Student: How can a nanobody grip a mostly helical surface where greasy side chains lie among polar and charged ones? That is the problem posed by this nucleotidyltransferase from the Parcubacteria group.

Target sequence: MGPDKNKDDTAYLRLMLDAFAKIRAFTEGMSYEDFSVDSKSQSAVIMQLEVVGELAKKVPDSIKISIDIPWKQMAGLRDVVAHDYFSIDLPTIWYTLKNNVPAAALRIKEYLE

Starting nanobody: QVQLQESGGGLVQPGGSLRLSCSASGSISSITTIGWYRQALGKQRELVANILDDGFPRYIDSVKGRFTISRDNAKNMVYLQMNSLKPEDTAVYFCNARVQSSFSLRIAPSYWGQGTQVTVSS

In silico complex, binder last:
Amino acid sequence: MGPDKNKDDTAYLRLMLDAFAKIRAFTEGMSYEDFSVDSKSQSAVIMQLEVVGELAKKVPDSIKISIDIPWKQMAGLRDVVAHDYFSIDLPTIWYTLKNNVPAAALRIKEYLE
Amino acid sequence: QVQLQESGGGLVQPGGSLRLSCSASGSISSITTIGWYRQALGKQRELVANILDDGFPRYIDSVKGRFTISRDNAKNMVYLQMNSLKPEDTAVYFCNARVQSSFSLRIAPSYWGQGTQVTVSS
Repeated sequence: MGPDKNKDDTAYLRLMLDAFAKIRAFTEGMSYEDFSVDSKSQSAVIMQLEVVGELAKKVPDSIKISIDIPWKQMAGLRDVVAHDYFSIDLPTIWYTLKNNVPAAALRIKEYLE
Repeated sequence: QVQLQESGGGLVQPGGSLRLSCSASGSISSITTIGWYRQALGKQRELVANILDDGFPRYIDSVKGRFTISRDNAKNMVYLQMNSLKPEDTAVYFCNARVQSSFSLRIAPSYWGQGTQVTVSS
């Protein structure tokens, strides 16, 4: 439960960290070759990236200015999944999971400390 | 923003070997894939091999077992070791890199080198 309307400005950040943790769990121990043939893991990861996109839209601007991550690009994840699903590229997703996700998670965790 | 420079092309006899090198500079930390395409005279440019950021290689069937792609992140270099060369491998070989914006899901835009000629002839 986020205290969204009840003054907890950081609830969306914690939900984003939850989504990132799920992505890590879903791909634990996988190589790209494993991921590339596992449509269940692909779908699970894509769903969590969509969730991250929705949450990024909901984080207040006053918080966004304090966390140096690519908010606009993250918010755009929802639109790609919803409207452009068949243009999604697996090597690009894999790069996002291995590089962008951990970096963003670290920055959010640092802010919440 | 990425500049690519190939080297290592040349003339070699059938059965011989060459090693191509590609030096990457600029905004290289965002490269999703880097690798090699080739274009023979009168033909379309075709993928030969590429390597993902984490080192996973991919090859077209006609070069599997003969070509090996590798990446040295410390030197910002990508190599294509070409063994057991055949006349049909004759082409201009181009280095290609795809550079991702953060949190992208679509295929990234490409950058190209200027090419290096490989000629396999007796």

Tutor: It has to cover the greasy parts while finding partners for any polar groups it buries. All structures and binding effects here are computed estimates that only experiments could confirm. Numbering runs sequentially along each chain, not by an antibody scheme.

Student: What would you expect S104N with L105F, in the binder's CDR3, to do to binding?

Tutor: The pair is predicted to weaken it greatly, and no reliable pose emerges. In the starting design, S104's backbone hydrogen-bonds to target T96, while L105 nestles against target L77, V80 and I88 and pairs backbones with target D89. Larger side chains may not fit here.

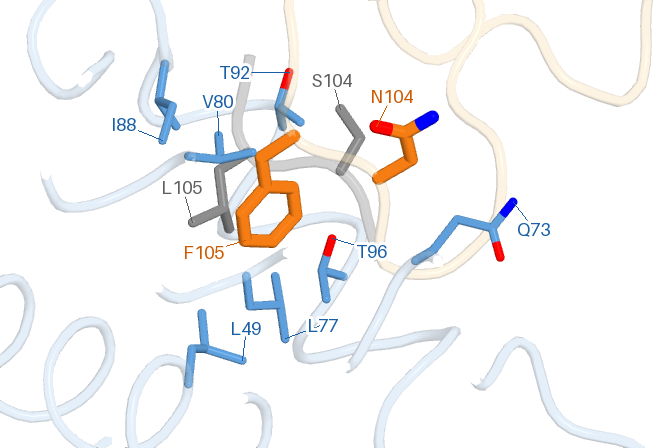
S104N and L105F near target L77, V80, I88 and T96, with old side chains gray, new ones orange and target residues blue. Each close-up shows one of several predicted models, with close polar atoms joined by dashes; the description keeps to bonds found in a majority of the models.

Student: Suppose I claim that S29A with S30T, in CDR1, improves predicted binding. Do you agree?

Tutor: I disagree; predicted binding is worse. Position 29 loses its backbone hydrogen bond to target Y95, and T30 only grazes that ring, as serine did. Alanine has the same backbone groups, so the loop presumably shifts.

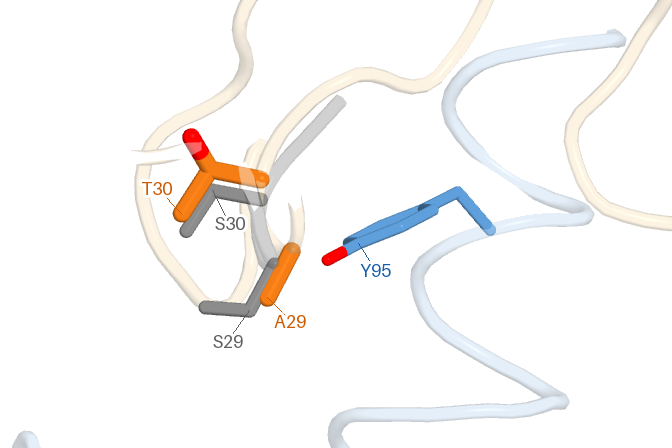
S29A and S30T beside target Y95.

Student: Can S30G be regarded as beneficial?

Tutor: Yes, the predicted gain is large, making this the best design so far. Serine only brushed target Y95, whereas glycine's backbone hydrogen-bonds to it. Having no side chain may let the loop bend into a more suitable shape.

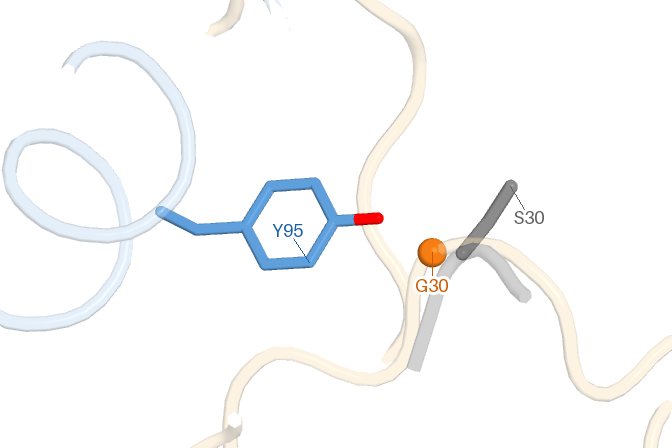
S30G beside target Y95.

Student: With G30 carried forward, what should T32I in CDR1 do?

Tutor: Little change is predicted, so it is not kept. Threonine rested on target Y95, and isoleucine also reaches target P91 and T92. But binder F103 loses contact with target L77, perhaps offsetting that gain.

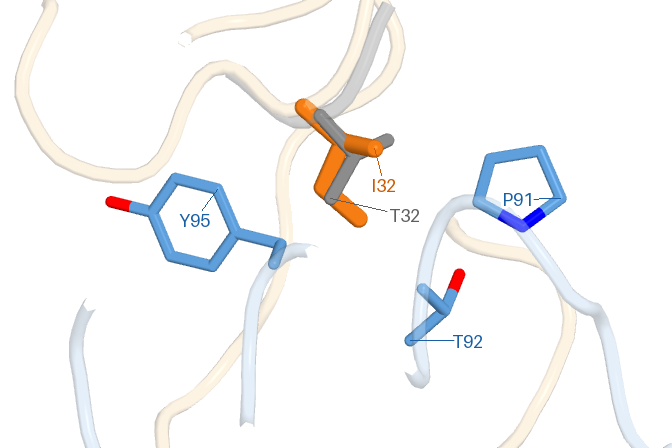
T32I with target P91, T92 and Y95.

Student: Is I31N with S104T expected to make a better binder?

Tutor: No, the prediction is far worse, with no dependable pose. Binder I31 only skimmed target Y95, while S104 bonded to target T96 through its backbone. Threonine's branch might strain CDR3, or I31 might support CDR1.

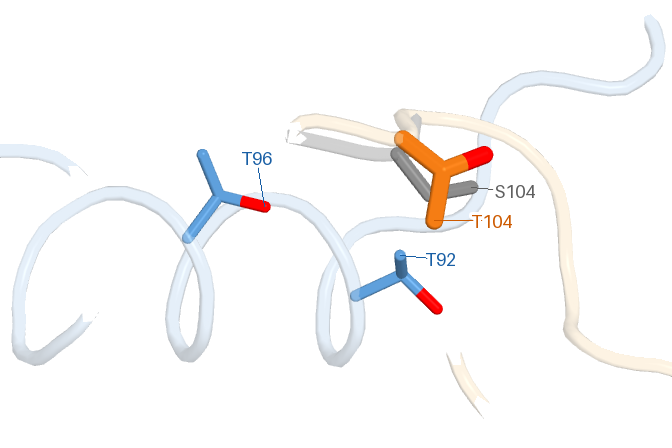
S104T near target T92 and T96.

Student: Is F56Y in CDR2, with S102P in CDR3, helpful?

Tutor: Yes, predicted binding improves, and both join the best design so far. The ring at 56 still lies against target Y32 and E33, and position 102 still meets target P70. Binder T32 shifts from target Y95 to P91. Tyrosine's hydroxyl may suit that partly polar edge, and proline may stiffen CDR3, but neither effect is isolated.

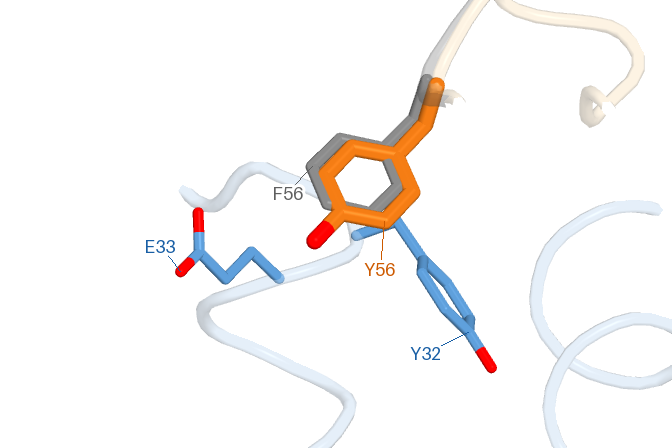
F56Y beside target Y32 and E33.

Student: What do you expect from D53E in CDR2 with A108D in CDR3?

Tutor: Binding is predicted to be much weaker. Like aspartate, E53 touches target Y95 and hydrogen-bonds to target N99. D108 gives up alanine's faint contact with target T92, and the backbone bonds from binder S104 and R106 to target T96 and T92 disappear, suggesting a disturbed CDR3.

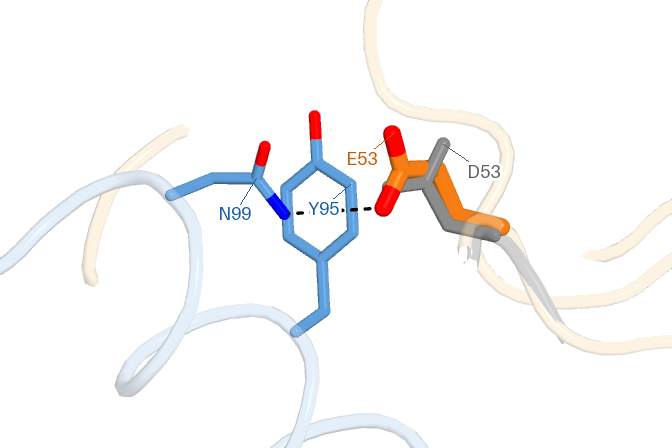
D53E with target Y95 and N99.

Student: Say I claim that D53E paired with T33I in CDR1 is predicted to bind better.

Tutor: I disagree; it is predicted to be far worse. Isoleucine presses on target P91, which threonine hardly reached, and E53 keeps aspartate's partners. The contacts do not explain the drop. D53E is suspect after appearing in both poor designs, but never appears alone.

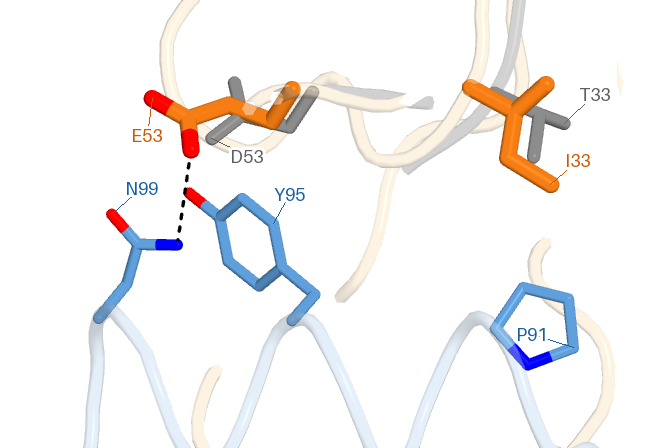
T33I and D53E with target P91, Y95 and N99.

Student: Would Y56F with P102G be an advantage?

Tutor: No, it is modelled as detrimental. F56 keeps tyrosine's contacts with target Y32 and E33, while G102 trades proline's contact with target P70 for a backbone hydrogen bond to target Q73. A floppier loop or the missing hydroxyl could outweigh that bond.

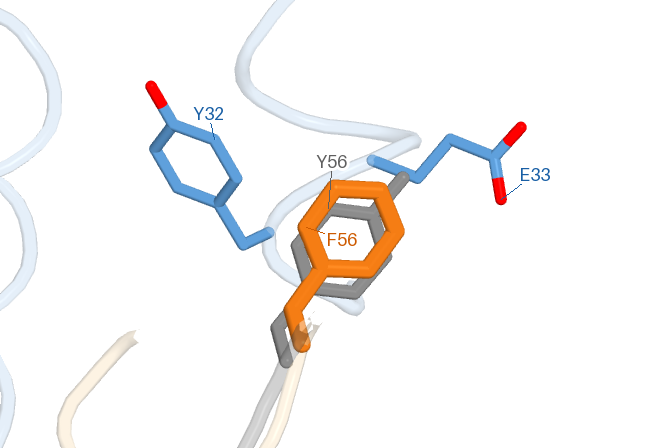
Y56F beside target Y32 and E33.

Student: How should T32M with L52F in CDR2 affect binding?

Tutor: The computed effect is very small, so neither is kept. Methionine extends from target P91 to T92 and Y95, and phenylalanine adds target W94 to leucine's partners, target Y32 and P91. However, binder D54 loses its hydrogen bond to that tryptophan, so the extra coverage may just replace a polar contact.

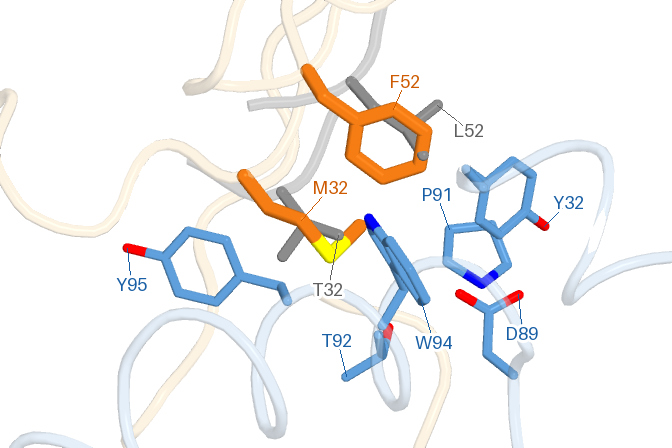
T32M and L52F among target Y32, P91, T92, W94 and Y95.

Student: Would you agree that G30L with L105D is expected to bind better?

Tutor: No, predicted binding is far worse, and the pose is uncertain. Aspartate would put a charge where leucine met greasy target L77, V80 and I88, close to acidic target D89. Leucine at 30 may also restrict the loop where glycine lay lightly against target Y95.

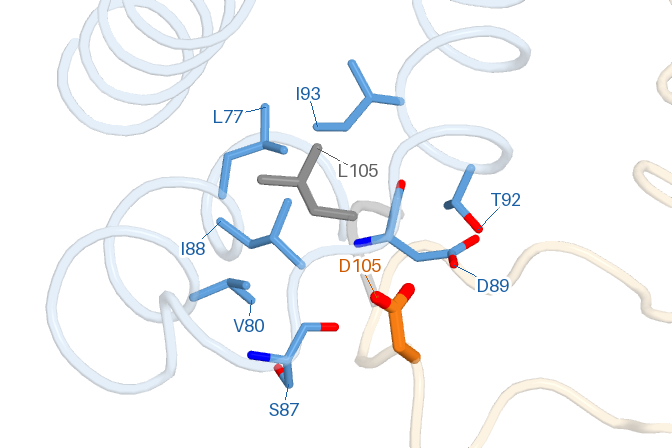
L105D laid onto the earlier pose, near target L77, V80, I88 and D89.

Student: Can Q100S with L105R, both in CDR3, count as beneficial?

Tutor: No, the predicted loss is large, with no trustworthy pose. Binder Q100 lay against target T92 and Y95 and hydrogen-bonded to target T96, which serine may be too short to do. Arginine would bring a bulky charge into leucine's hydrophobic patch.

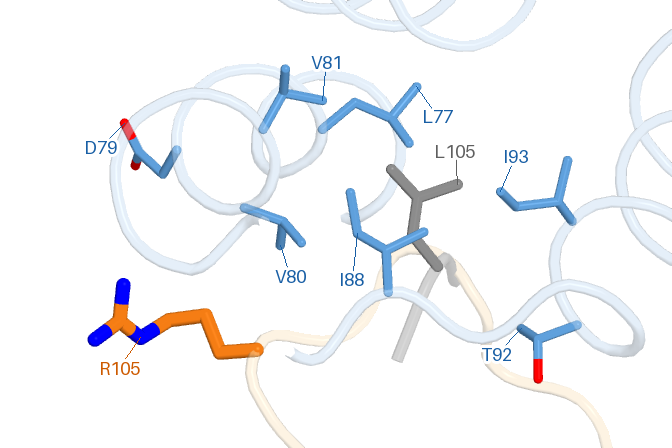
L105R laid onto the earlier pose, near target L77, V80 and I88.

Student: What would A108D do by itself?

Tutor: It is expected to weaken binding greatly. The light touch on target T92 goes, as does binder R106's backbone bond to it, although binder R98 gains a salt bridge with target D89. The new charge may unsettle CDR3. This edit could account for the earlier loss when it accompanied D53E.

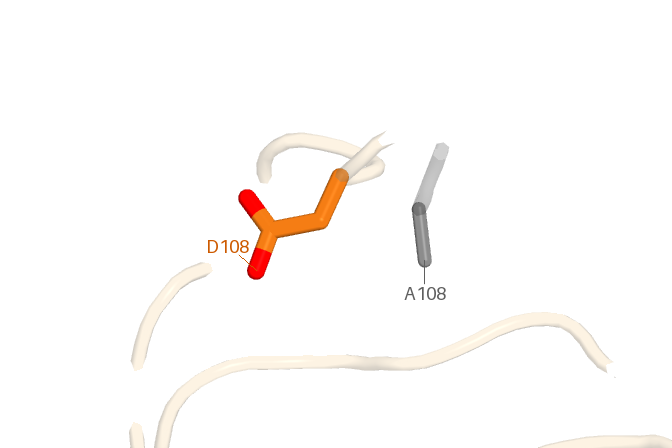
A108D, with no target residue close enough to be drawn.

Student: Is T32V with S101K in CDR3 an improvement?

Tutor: Yes, it is predicted to bind better and becomes the best design so far. Valine spans target P91, T92 and Y95, where threonine met only P91. Lysine reaches target Q73, where serine had no lasting partner. Binder L105 shifts from target V80 toward L49 and T96, and binder S104 and R106 lose their backbone bonds. Isoleucine at 32 reached the same residues without a gain, so valine cannot simply take the credit.

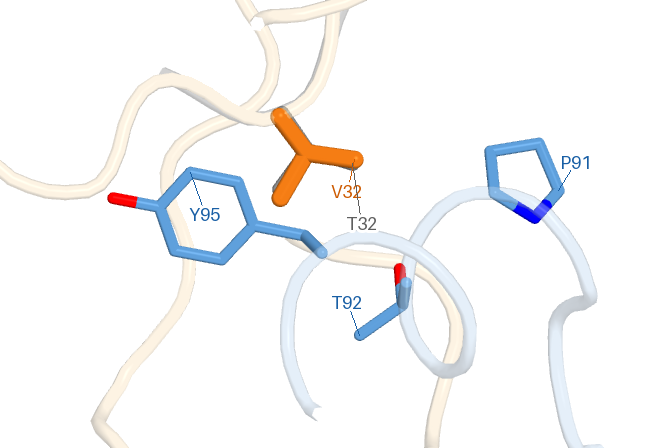
T32V with target P91, T92 and Y95.

Student: Is L105T with I107N, in CDR3, good for binding?

Tutor: No, it is computed to be detrimental. Threonine keeps the backbone bond to target D89 and touches target I93, but loses target L49, L77, I88 and T96. N107 meets target D89, as isoleucine did. The lost hydrophobic contact is a likely cause.

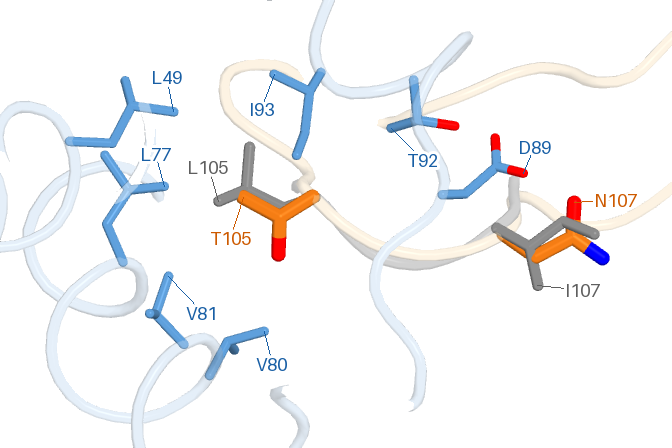
L105T and I107N near target L49, L77, D89 and I93.

Student: What do you anticipate for L52I with D54S in CDR2?

Tutor: Predicted binding is weaker. Isoleucine keeps leucine's contact with target Y32 and adds target P91, but serine only brushes target Y32 and W94, losing aspartate's hydrogen bond to the tryptophan. A carboxylate may be the better acceptor there.

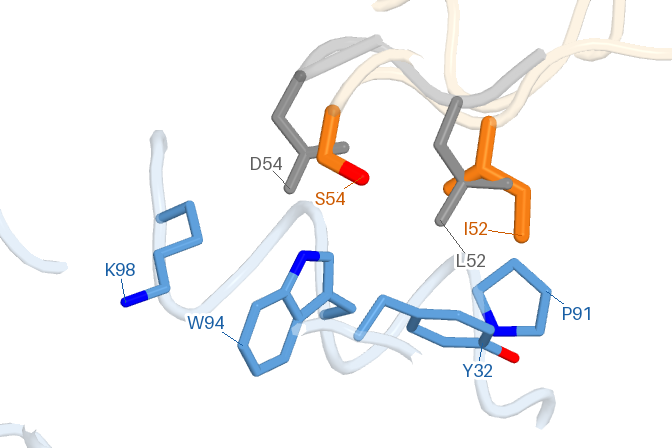
L52I and D54S near target Y32, P91 and W94.

Student: I propose that L52F with Q100F improves modelled binding. Do you agree?

Tutor: No, it is predicted to be far worse. F52 again adds target P91 and W94. F100 still covers target T92 and Y95 but cannot make glutamine's hydrogen bonds to target T96 and N100, and binder D53 loses its bond to target N99. Since L52F was tolerated alongside T32M, suspicion falls on Q100F.

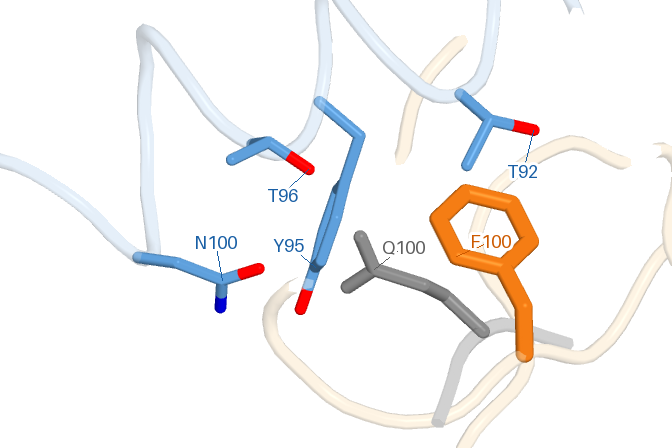
Q100F with target T92, Y95, T96 and N100.

Student: Which design is best overall?

Tutor: The one carrying S30G, T32V, F56Y, S101K and S102P. It has a confidently modelled interface and is predicted to bind far better than the start.

Final nanobody: QVQLQESGGGLVQPGGSLRLSCSASGSISGIVTIGWYRQALGKQRELVANILDDGYPRYIDSVKGRFTISRDNAKNMVYLQMNSLKPEDTAVYFCNARVQKPFSLRIAPSYWGQGTQVTVSS

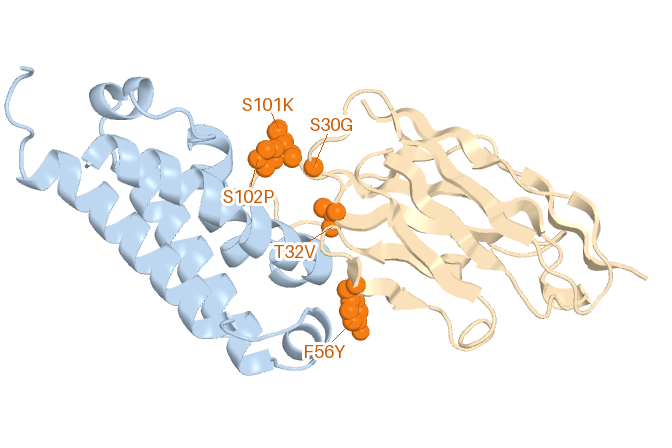
The whole final complex, with the target pale blue, the binder pale orange and side chains that differ from the start as orange spheres.

Student: So what does this target want from a binder?

Tutor: The predictions favor hydrophobic anchors in CDR3: F103, never varied, against target P70, M74 and V101, and L105 against target L49, L77 and I88. They favor hydrogen-bonding side chains around these, with Q100 meeting target T96 and N100, D53 meeting target N99, and D54 meeting target W94. Binder R106, also never varied, forms a salt bridge with target D84.

Glycine at binder position 30 is the clearest single gain. Y56 with P102, and V32 with K101, are favored as pairs. Avoid aspartate at 108 and, on evidence from paired edits, charged or polar replacements at 105, larger residues at 104, glutamate at 53 and loss of the amide at 100. Extra hydrophobic contact brings no predicted gain in the designs where it costs a side-chain hydrogen bond.